# Mutating a minibinder against a DUF433 domain-containing protein

The target was a DUF433 domain-containing protein.

Target sequence: MPDLSRITLDPDICHGKPCIRHLRWPVEVILDLVSAGMGWDEILADHPELERDDILACLHYACLPAGVW

Starting binder sequence: MRRIDEEVLRLGPLAIEAVMAGDPDYKNLFYAIMAARGWFPGEELSFSEKIRRVEEAIERVTSEEMRREMRRLAEALREAEREAQ

All structures and binding effects described here were computed rather than measured, and the predictions may be mistaken.

## Mutant 1: D5A + R37G + W39Y

D5A + R37G + W39Y in the binder gave a predicted poorer binder than the parent, which here was the starting design. The mutations removed a negative charge from helix 1 and a positive charge from helix 2, and shrank an aromatic loop residue. Neither design could be placed reliably on the target, so contacts offered no explanation. The parent was kept.

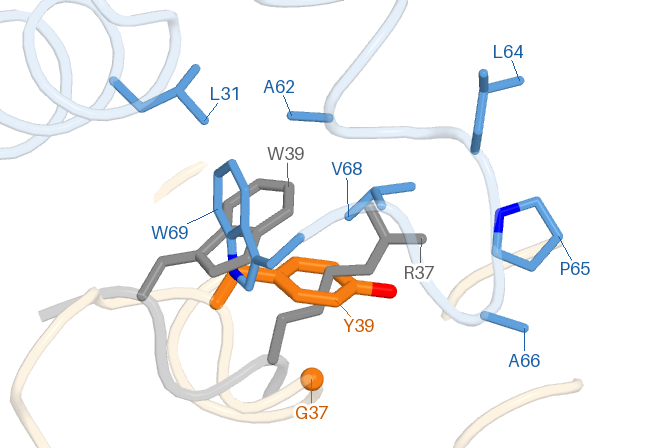
Binder mutations W39Y and R37G near target L31, A62, L64 and W69, with old side chains in gray, new ones in orange and target residues in blue. These views use one predicted model apiece and draw its polar contacts as dashes; the text counts only contacts that most of the models share.

## Mutant 2: I16Y + F30R

With I16Y + F30R installed, the binder was expected to prove inferior. An aliphatic residue of helix 1 became aromatic, and a hydrophobic ring of helix 2 gave way to a charge. The binding mode remained uncertain, leaving the cause open, and both mutations were discarded.

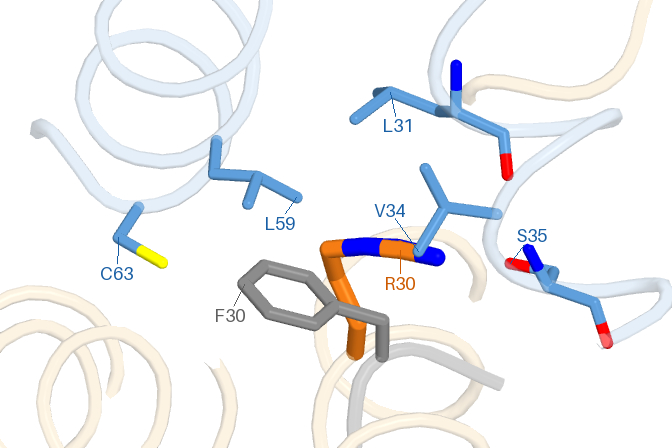
Binder mutation F30R with target L31, V34, S35, L59 and C63.

## Mutant 3: K27G + P41M + E44R

Next to the parent, the K27G + P41M + E44R mutant was predicted to bind far better, and a well-defined complex emerged. G27, in helix 2, lightly grazed target V34, S35 and G37, where a long lysine may have prevented a close approach. In the following loop, M41 packed against target E28 and V29, while R44 found no lasting partner. The gain could not be assigned to any one mutation, and all three were carried forward.

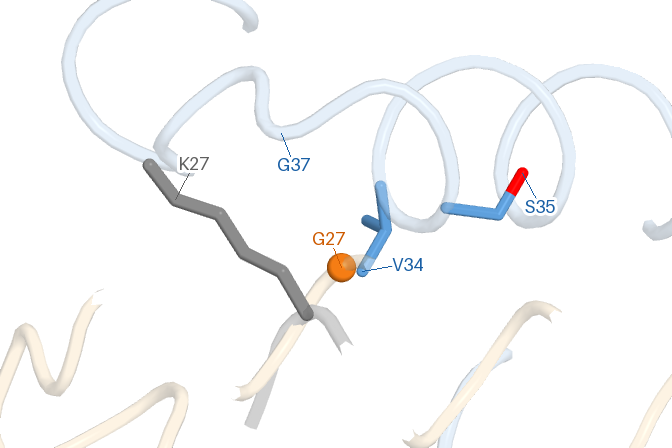
Binder mutation K27G beside target V34, S35 and G37.

## Mutant 4: G12D + V19H

G12D + V19H made for a much poorer binder than the parent in the prediction. In the parent's helix 1, G12 had skimmed target C63, and V19 had rested against target W40 and L59. The mutant had no dependable placement. Burying an aspartate or a polar histidine against this nonpolar surface was probably costly, and neither was retained.

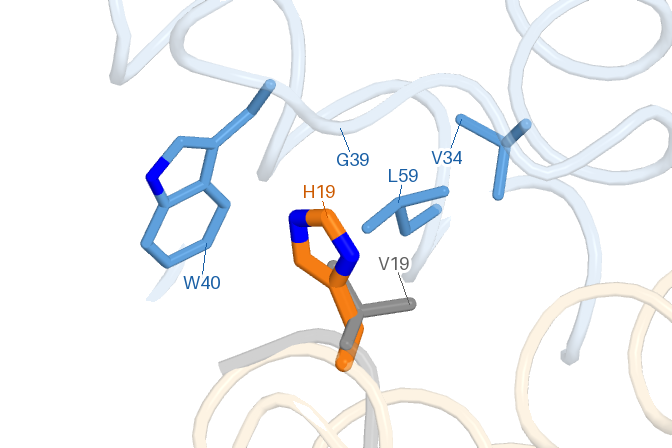
Binder mutation V19H, overlaid on the parent's pose, with target V34, G39, W40 and L59.

## Mutant 5: I33M + W39F

Once I33M + W39F was installed, the binder was expected to be far inferior. I33 of helix 2 had only brushed target A62 and C63, but the loop residue W39 had lain against target V27, E28, L31 and Y61. Although both mutations preserved hydrophobic character, the binding mode became uncertain. The smaller ring may have covered that patch poorly, though the methionine could also have been responsible. The parent stayed.

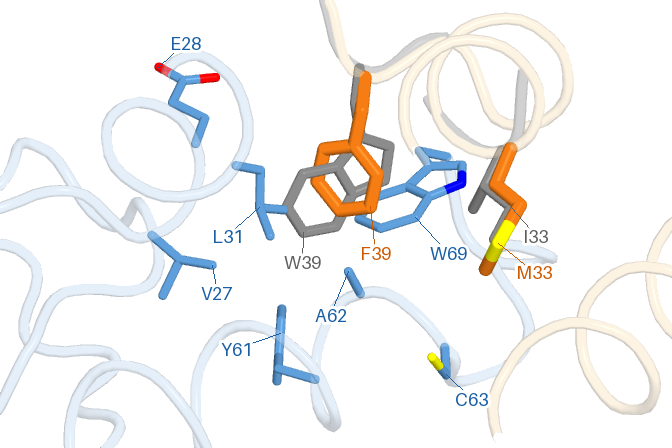
Binder mutations W39F and I33M with target V27, E28, L31, Y61, A62 and C63.

## Mutant 6: V19L + M34G

Compared with the parent, the V19L + M34G mutant was computed to bind better. L19 kept the contact with target W40 but not with L59. In helix 2, M34 had packed against target L31 and D32, whereas glycine scarcely reached L31.

The gains lay nearby: binder F30 met target L31, binder I33 met target C63, and the backbone of binder Y31 hydrogen-bonded to target S35, although binder R37 lost its bond to the backbone of target A62. Removing the methionine may have let helix 2 settle more snugly, but that mutation was not tested alone. Both entered the new parent.

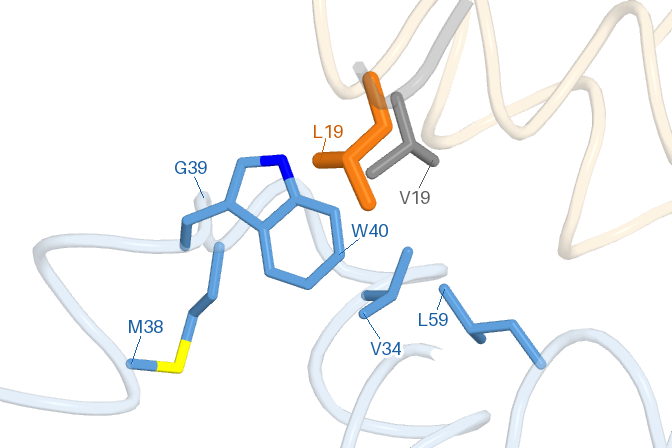
Binder mutation V19L with target V34, M38, W40 and L59.

## Mutant 7: F30K + I33L + G34M

F30K + I33L + G34M in helix 2 yielded a binder predicted to be much poorer than the parent. F30 had sat on target L31, V34 and L59, with its backbone bonded to target S35, while I33 had contacted target C63 and G34 had just reached target L31. The mutant could no longer be positioned with confidence. A charge on the hydrophobic patch was a plausible cause, perhaps compounded by the restored bulk at position 34. None of the three was kept.

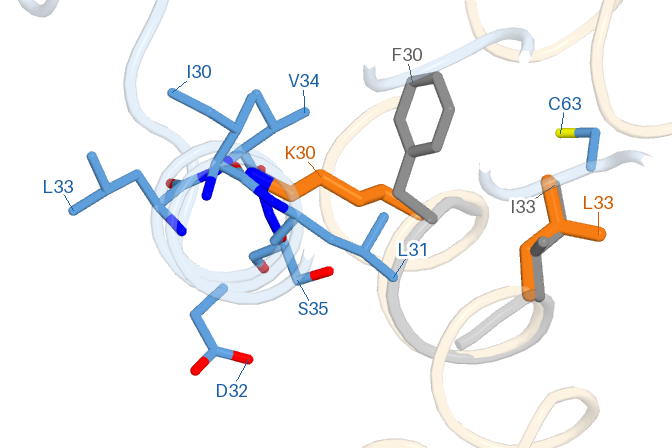
Binder mutations F30K and I33L, overlaid on the parent's pose, with target L31, V34, S35 and C63.

## Mutant 8: L19A + G27I

With L19A + G27I in place, the binder was expected to prove markedly inferior. A19 still reached target W40, and I27 pressed on target G37. Binder R37 regained its bond to target A62 and binder F40 met target S35, but binder Y26 lost its hydrogen bond to the backbone of target G37 and its packing against G37 and M38. The branched isoleucine may have pushed its neighbor off this target loop. The parent was retained.

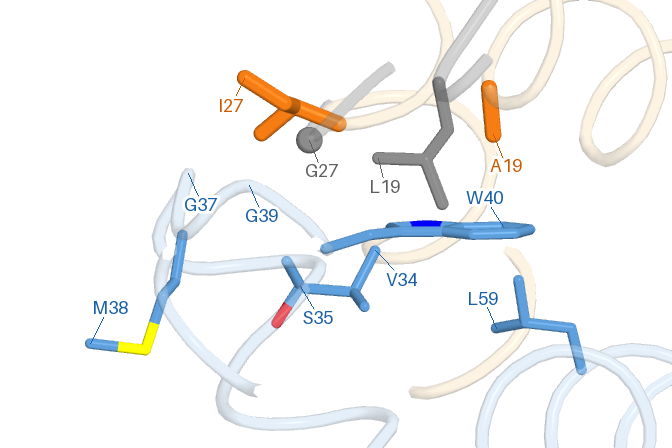
Binder mutations L19A and G27I with target S35, G37, M38 and W40.

## Mutant 9: R37K + I58L

Relative to the parent, the R37K + I58L mutant was modelled as binding better. In helix 2, lysine preserved arginine's hydrogen bond to the backbone of target L64 but gave up packing against target P65, and binder Y26 lost touch with target V34. Position 58, in helix 3, had no persistent target contact before or after. The contacts did not explain the improvement. This mutant became the parent.

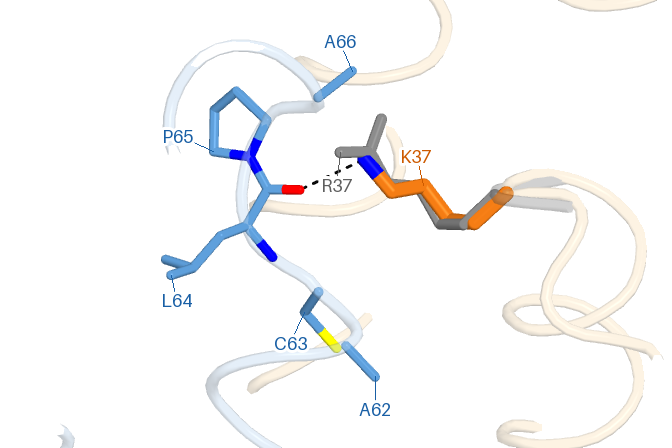
Binder mutation R37K with target A62, C63, L64, P65 and A66.

## Mutant 10: L9K + L19P + F40M

L9K + L19P + F40M produced a far poorer predicted binder than the parent. L9 and L19 had held helix 1 against target P65 and W40, respectively, while the loop residue F40 had grazed target D32. No reliable complex remained. Proline lacks the amide hydrogen used in helical bonding and may have distorted helix 1, while lysine put a charge at a nonpolar contact. All three mutations were dropped.

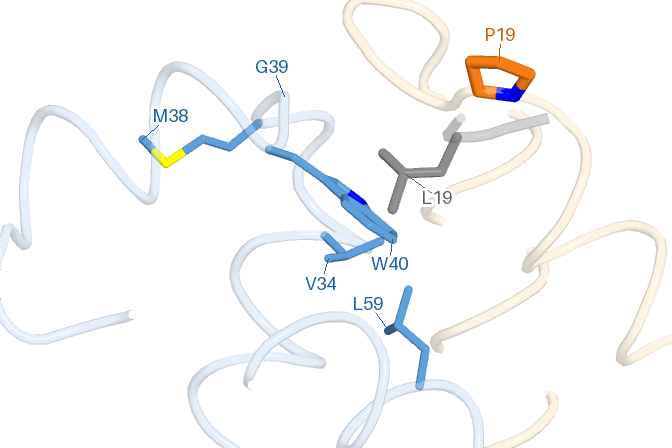
Binder mutation L19P with target V34, M38, W40 and L59.

## Mutant 11: G27Q + W39K

Carrying G27Q + W39K, the binder was expected to be inferior. W39 had spread over target P18, V27, E28, L31, Y61, A62 and W69 and bonded to the backbone of A62. K39 engaged only target W69, through packing and a hydrogen bond to its backbone. Q27 leaned on target G37 while binder Y26 stopped packing there, and binder I16 parted from target L59. Either crowding at position 27 or the lost aromatic surface could have been responsible. The parent was unchanged.

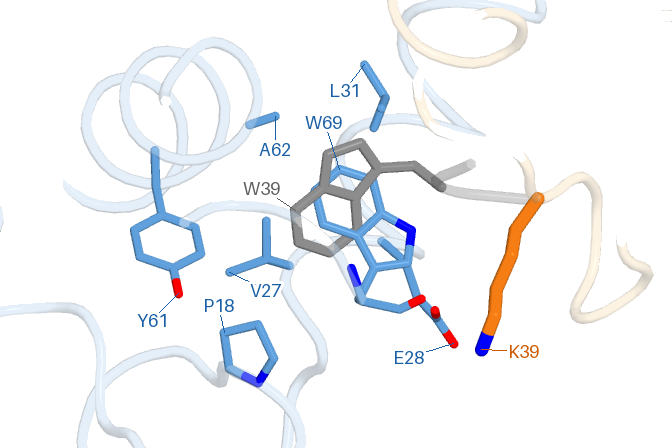
Binder mutation W39K with target P18, E28, L31, Y61 and W69.

## Mutant 12: L19W + W39V

Next to the parent, the L19W + W39V mutant was predicted to bind worse. W19 reached beyond target W40 to V34, M38, G39, I55 and L59, and binder Y26 recovered target V34. V39, however, kept only target L31 and W69 and could not form tryptophan's hydrogen bond. The loss in the loop may have outweighed the added packing, or the large ring at position 19 may have fitted awkwardly. Neither mutation was adopted.

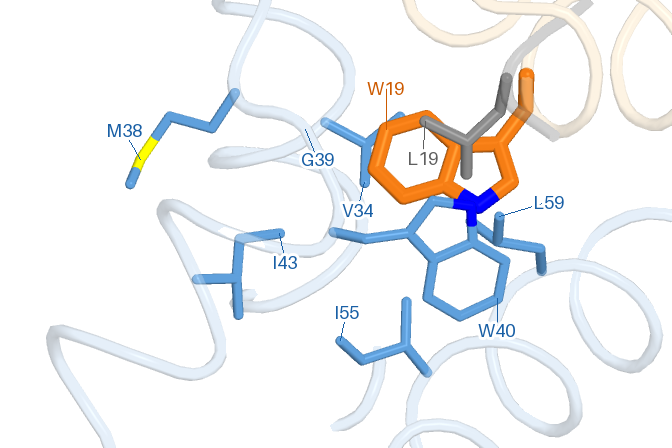
Binder mutation L19W with target V34, M38, W40, I55 and L59.

## Mutant 13: W39K + F40L

W39K + F40L in the loop gave a binder predicted to be better than the parent. K39 traded tryptophan's broad packing for a salt bridge with target E28 and kept contact with target W69, despite lying near the like charge of target K17. L40, like F40, only brushed target D32. Binder K37 added hydrogen bonds to the backbone of target A62 and G67, and binder Y26 regained target V34, while binder I33 left target C63.

W39K had formed no salt bridge in mutant 11, which suggested that its value depended on the accompanying residues. Both mutations were carried forward.

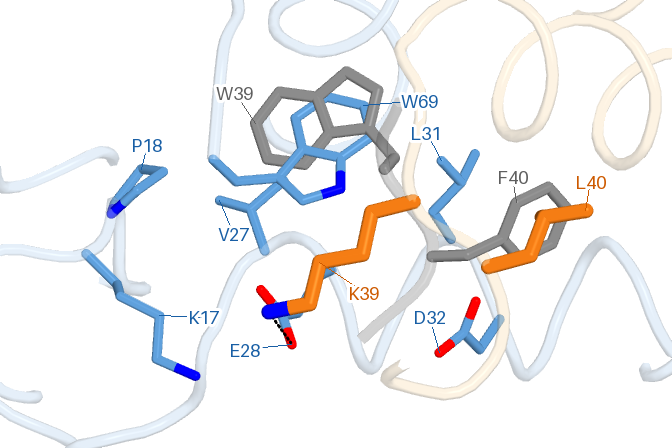
Binder mutations W39K and F40L with target K17, E28, D32 and W69.

## Mutant 14: G27Q + T62E

With G27Q + T62E installed, the binder was expected to prove far inferior. Where glycine had hardly touched the target, Q27 packed against target S35, A36 and G37 and bonded to the backbone of the first two. Binder I33 also regained target C63. However, binder K37 and R44 lost their bonds to the backbone of target G67 and W69, respectively.

Binder position 62, in a loop, made no stable target contact in either form. As in mutants 8 and 11, a side chain at position 27 seemed to gain local contacts at the expense of others. The parent was kept.

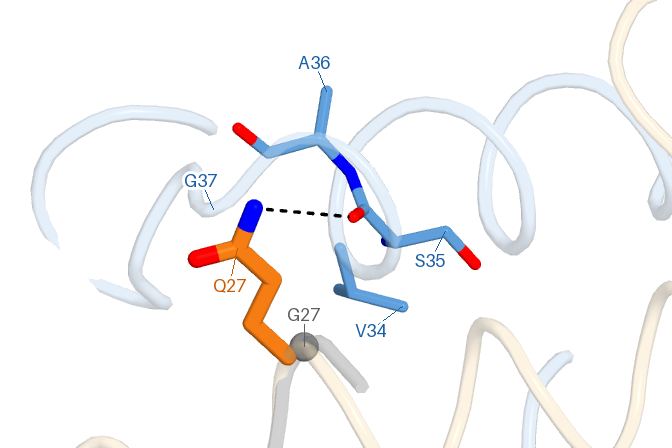
Binder mutation G27Q with target V34, S35, A36 and G37.

## Mutant 15: F30Y + K37V

Set against the parent, the F30Y + K37V mutant was computed to bind much worse. Y30 contacted target L59 and C63 but lost phenylalanine's hold on target L31, V34 and S35. Valine, having no side-chain donor, could not replace lysine's bonds to the backbone of target A62, L64 and G67.

The binder shifted, so that its Y26 bonded to target W40 and its N28 to target S35, while its M1 and D5 left target P65 and its V8 left target C63. Either mutation could have caused the movement, and both were rejected.

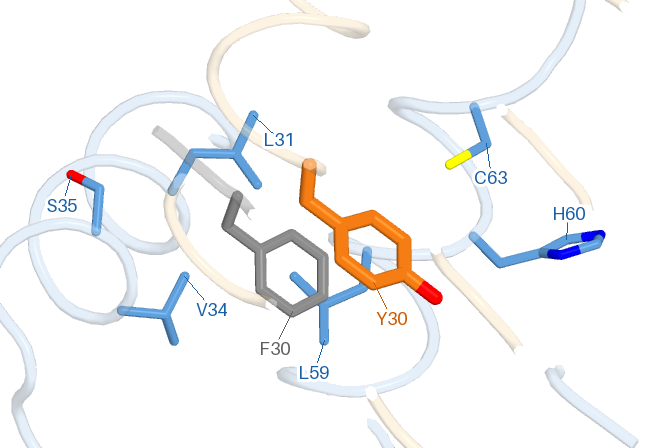
Binder mutation F30Y with target L31, V34, S35, L59 and C63.

## Mutant 16: V8I + S63D

V8I + S63D left the binder about on par with the parent in predicted binding. I8 of helix 1 rested on target C63 just as valine had, and binder loop position 63 had no regular target partner before or after. The extra carbon appeared to be tolerated without benefit, and the parent stayed.

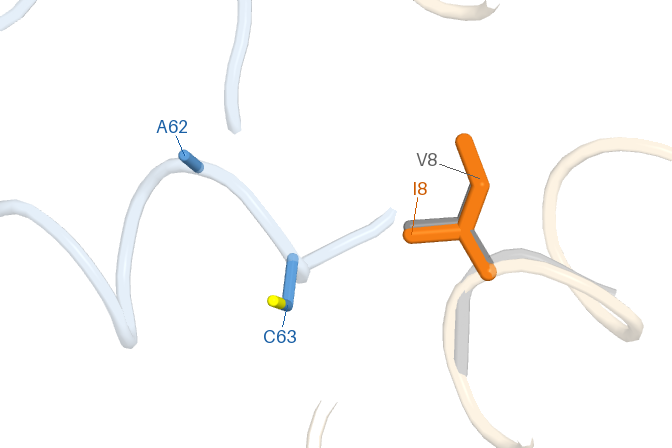
Binder mutation V8I beside target A62 and C63.

## Mutant 17: L9K + L40I

With L9K + L40I introduced, the binder was expected to be greatly inferior. K9 lost leucine's packing against target P65, and I40 grazed target V27 and E28 instead of D32. Binder I33 regained target C63, but binder M1 left target P65, and binder F30 and K37 lost hydrogen bonds to target S35 and G67, respectively. Together with mutant 10, this suggested that lysine was unsuited to position 9, although it was never tested alone. Neither mutation was kept.

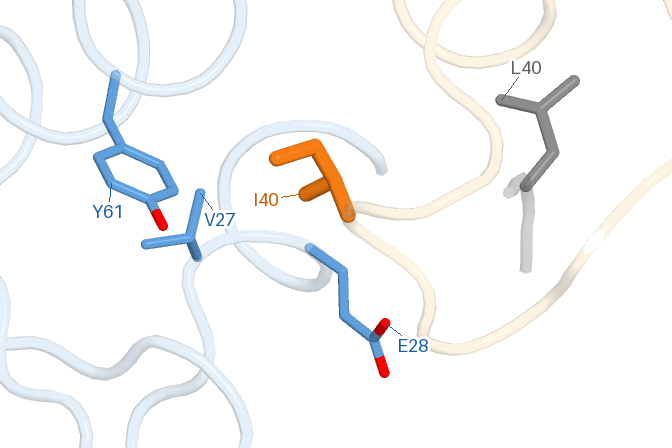
Binder mutation L40I, with the parent overlaid on the mutant's pose, near target V27, E28 and Y61.

## The final design and the target's preferences

Mutant 13 was the best design overall. It had a confidently modelled interface and was predicted to bind far better than the start, from which it differed by V19L + K27G + M34G + R37K + W39K + F40L + P41M + E44R + I58L.

Final binder sequence: MRRIDEEVLRLGPLAIEALMAGDPDYGNLFYAIGAAKGKLMGERLSFSEKIRRVEEALERVTSEEMRREMRRLAEALREAEREAQ

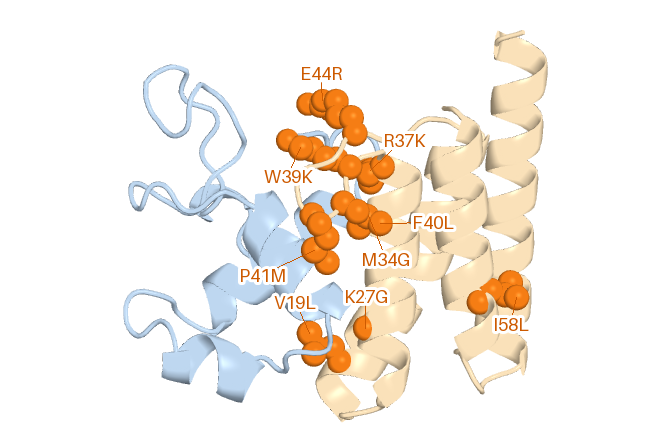
The whole final complex, with the target in pale blue, the binder in pale orange and side chains that differ from the start as orange spheres.

Because mutations always came in groups, the preferences at single positions remained inferences. Along helix 1, the predictions favored a nonpolar face of medium-sized side chains: V8 on target C63, L9 on target P65, I16 on target H60, and L19 and M20 on target W40. In helix 2, they favored Y26 hydrogen-bonding to the backbone of target G37, M38 and G39, and F30 covering target L31, V34 and L59. Glycines at positions 27 and 34 appeared to leave room for this helix, whose backbone bonded to target S35.

Further along the binder, the predictions favored polar links. K37 bonded to the backbone of target A62, L64 and G67, and K39, accompanied by L40, paired with target E28. The backbone of M41 bonded to target D32, and R44 to the backbone of target W69.

The predictions disfavored binders with a charge at position 9, 12 or 30, histidine or proline at 19, a residue larger than glycine at 27, or no hydrogen-bond donor in the side chain at 37 or 39. Additional contacts at one site were no assurance of better predicted binding when others were lost elsewhere.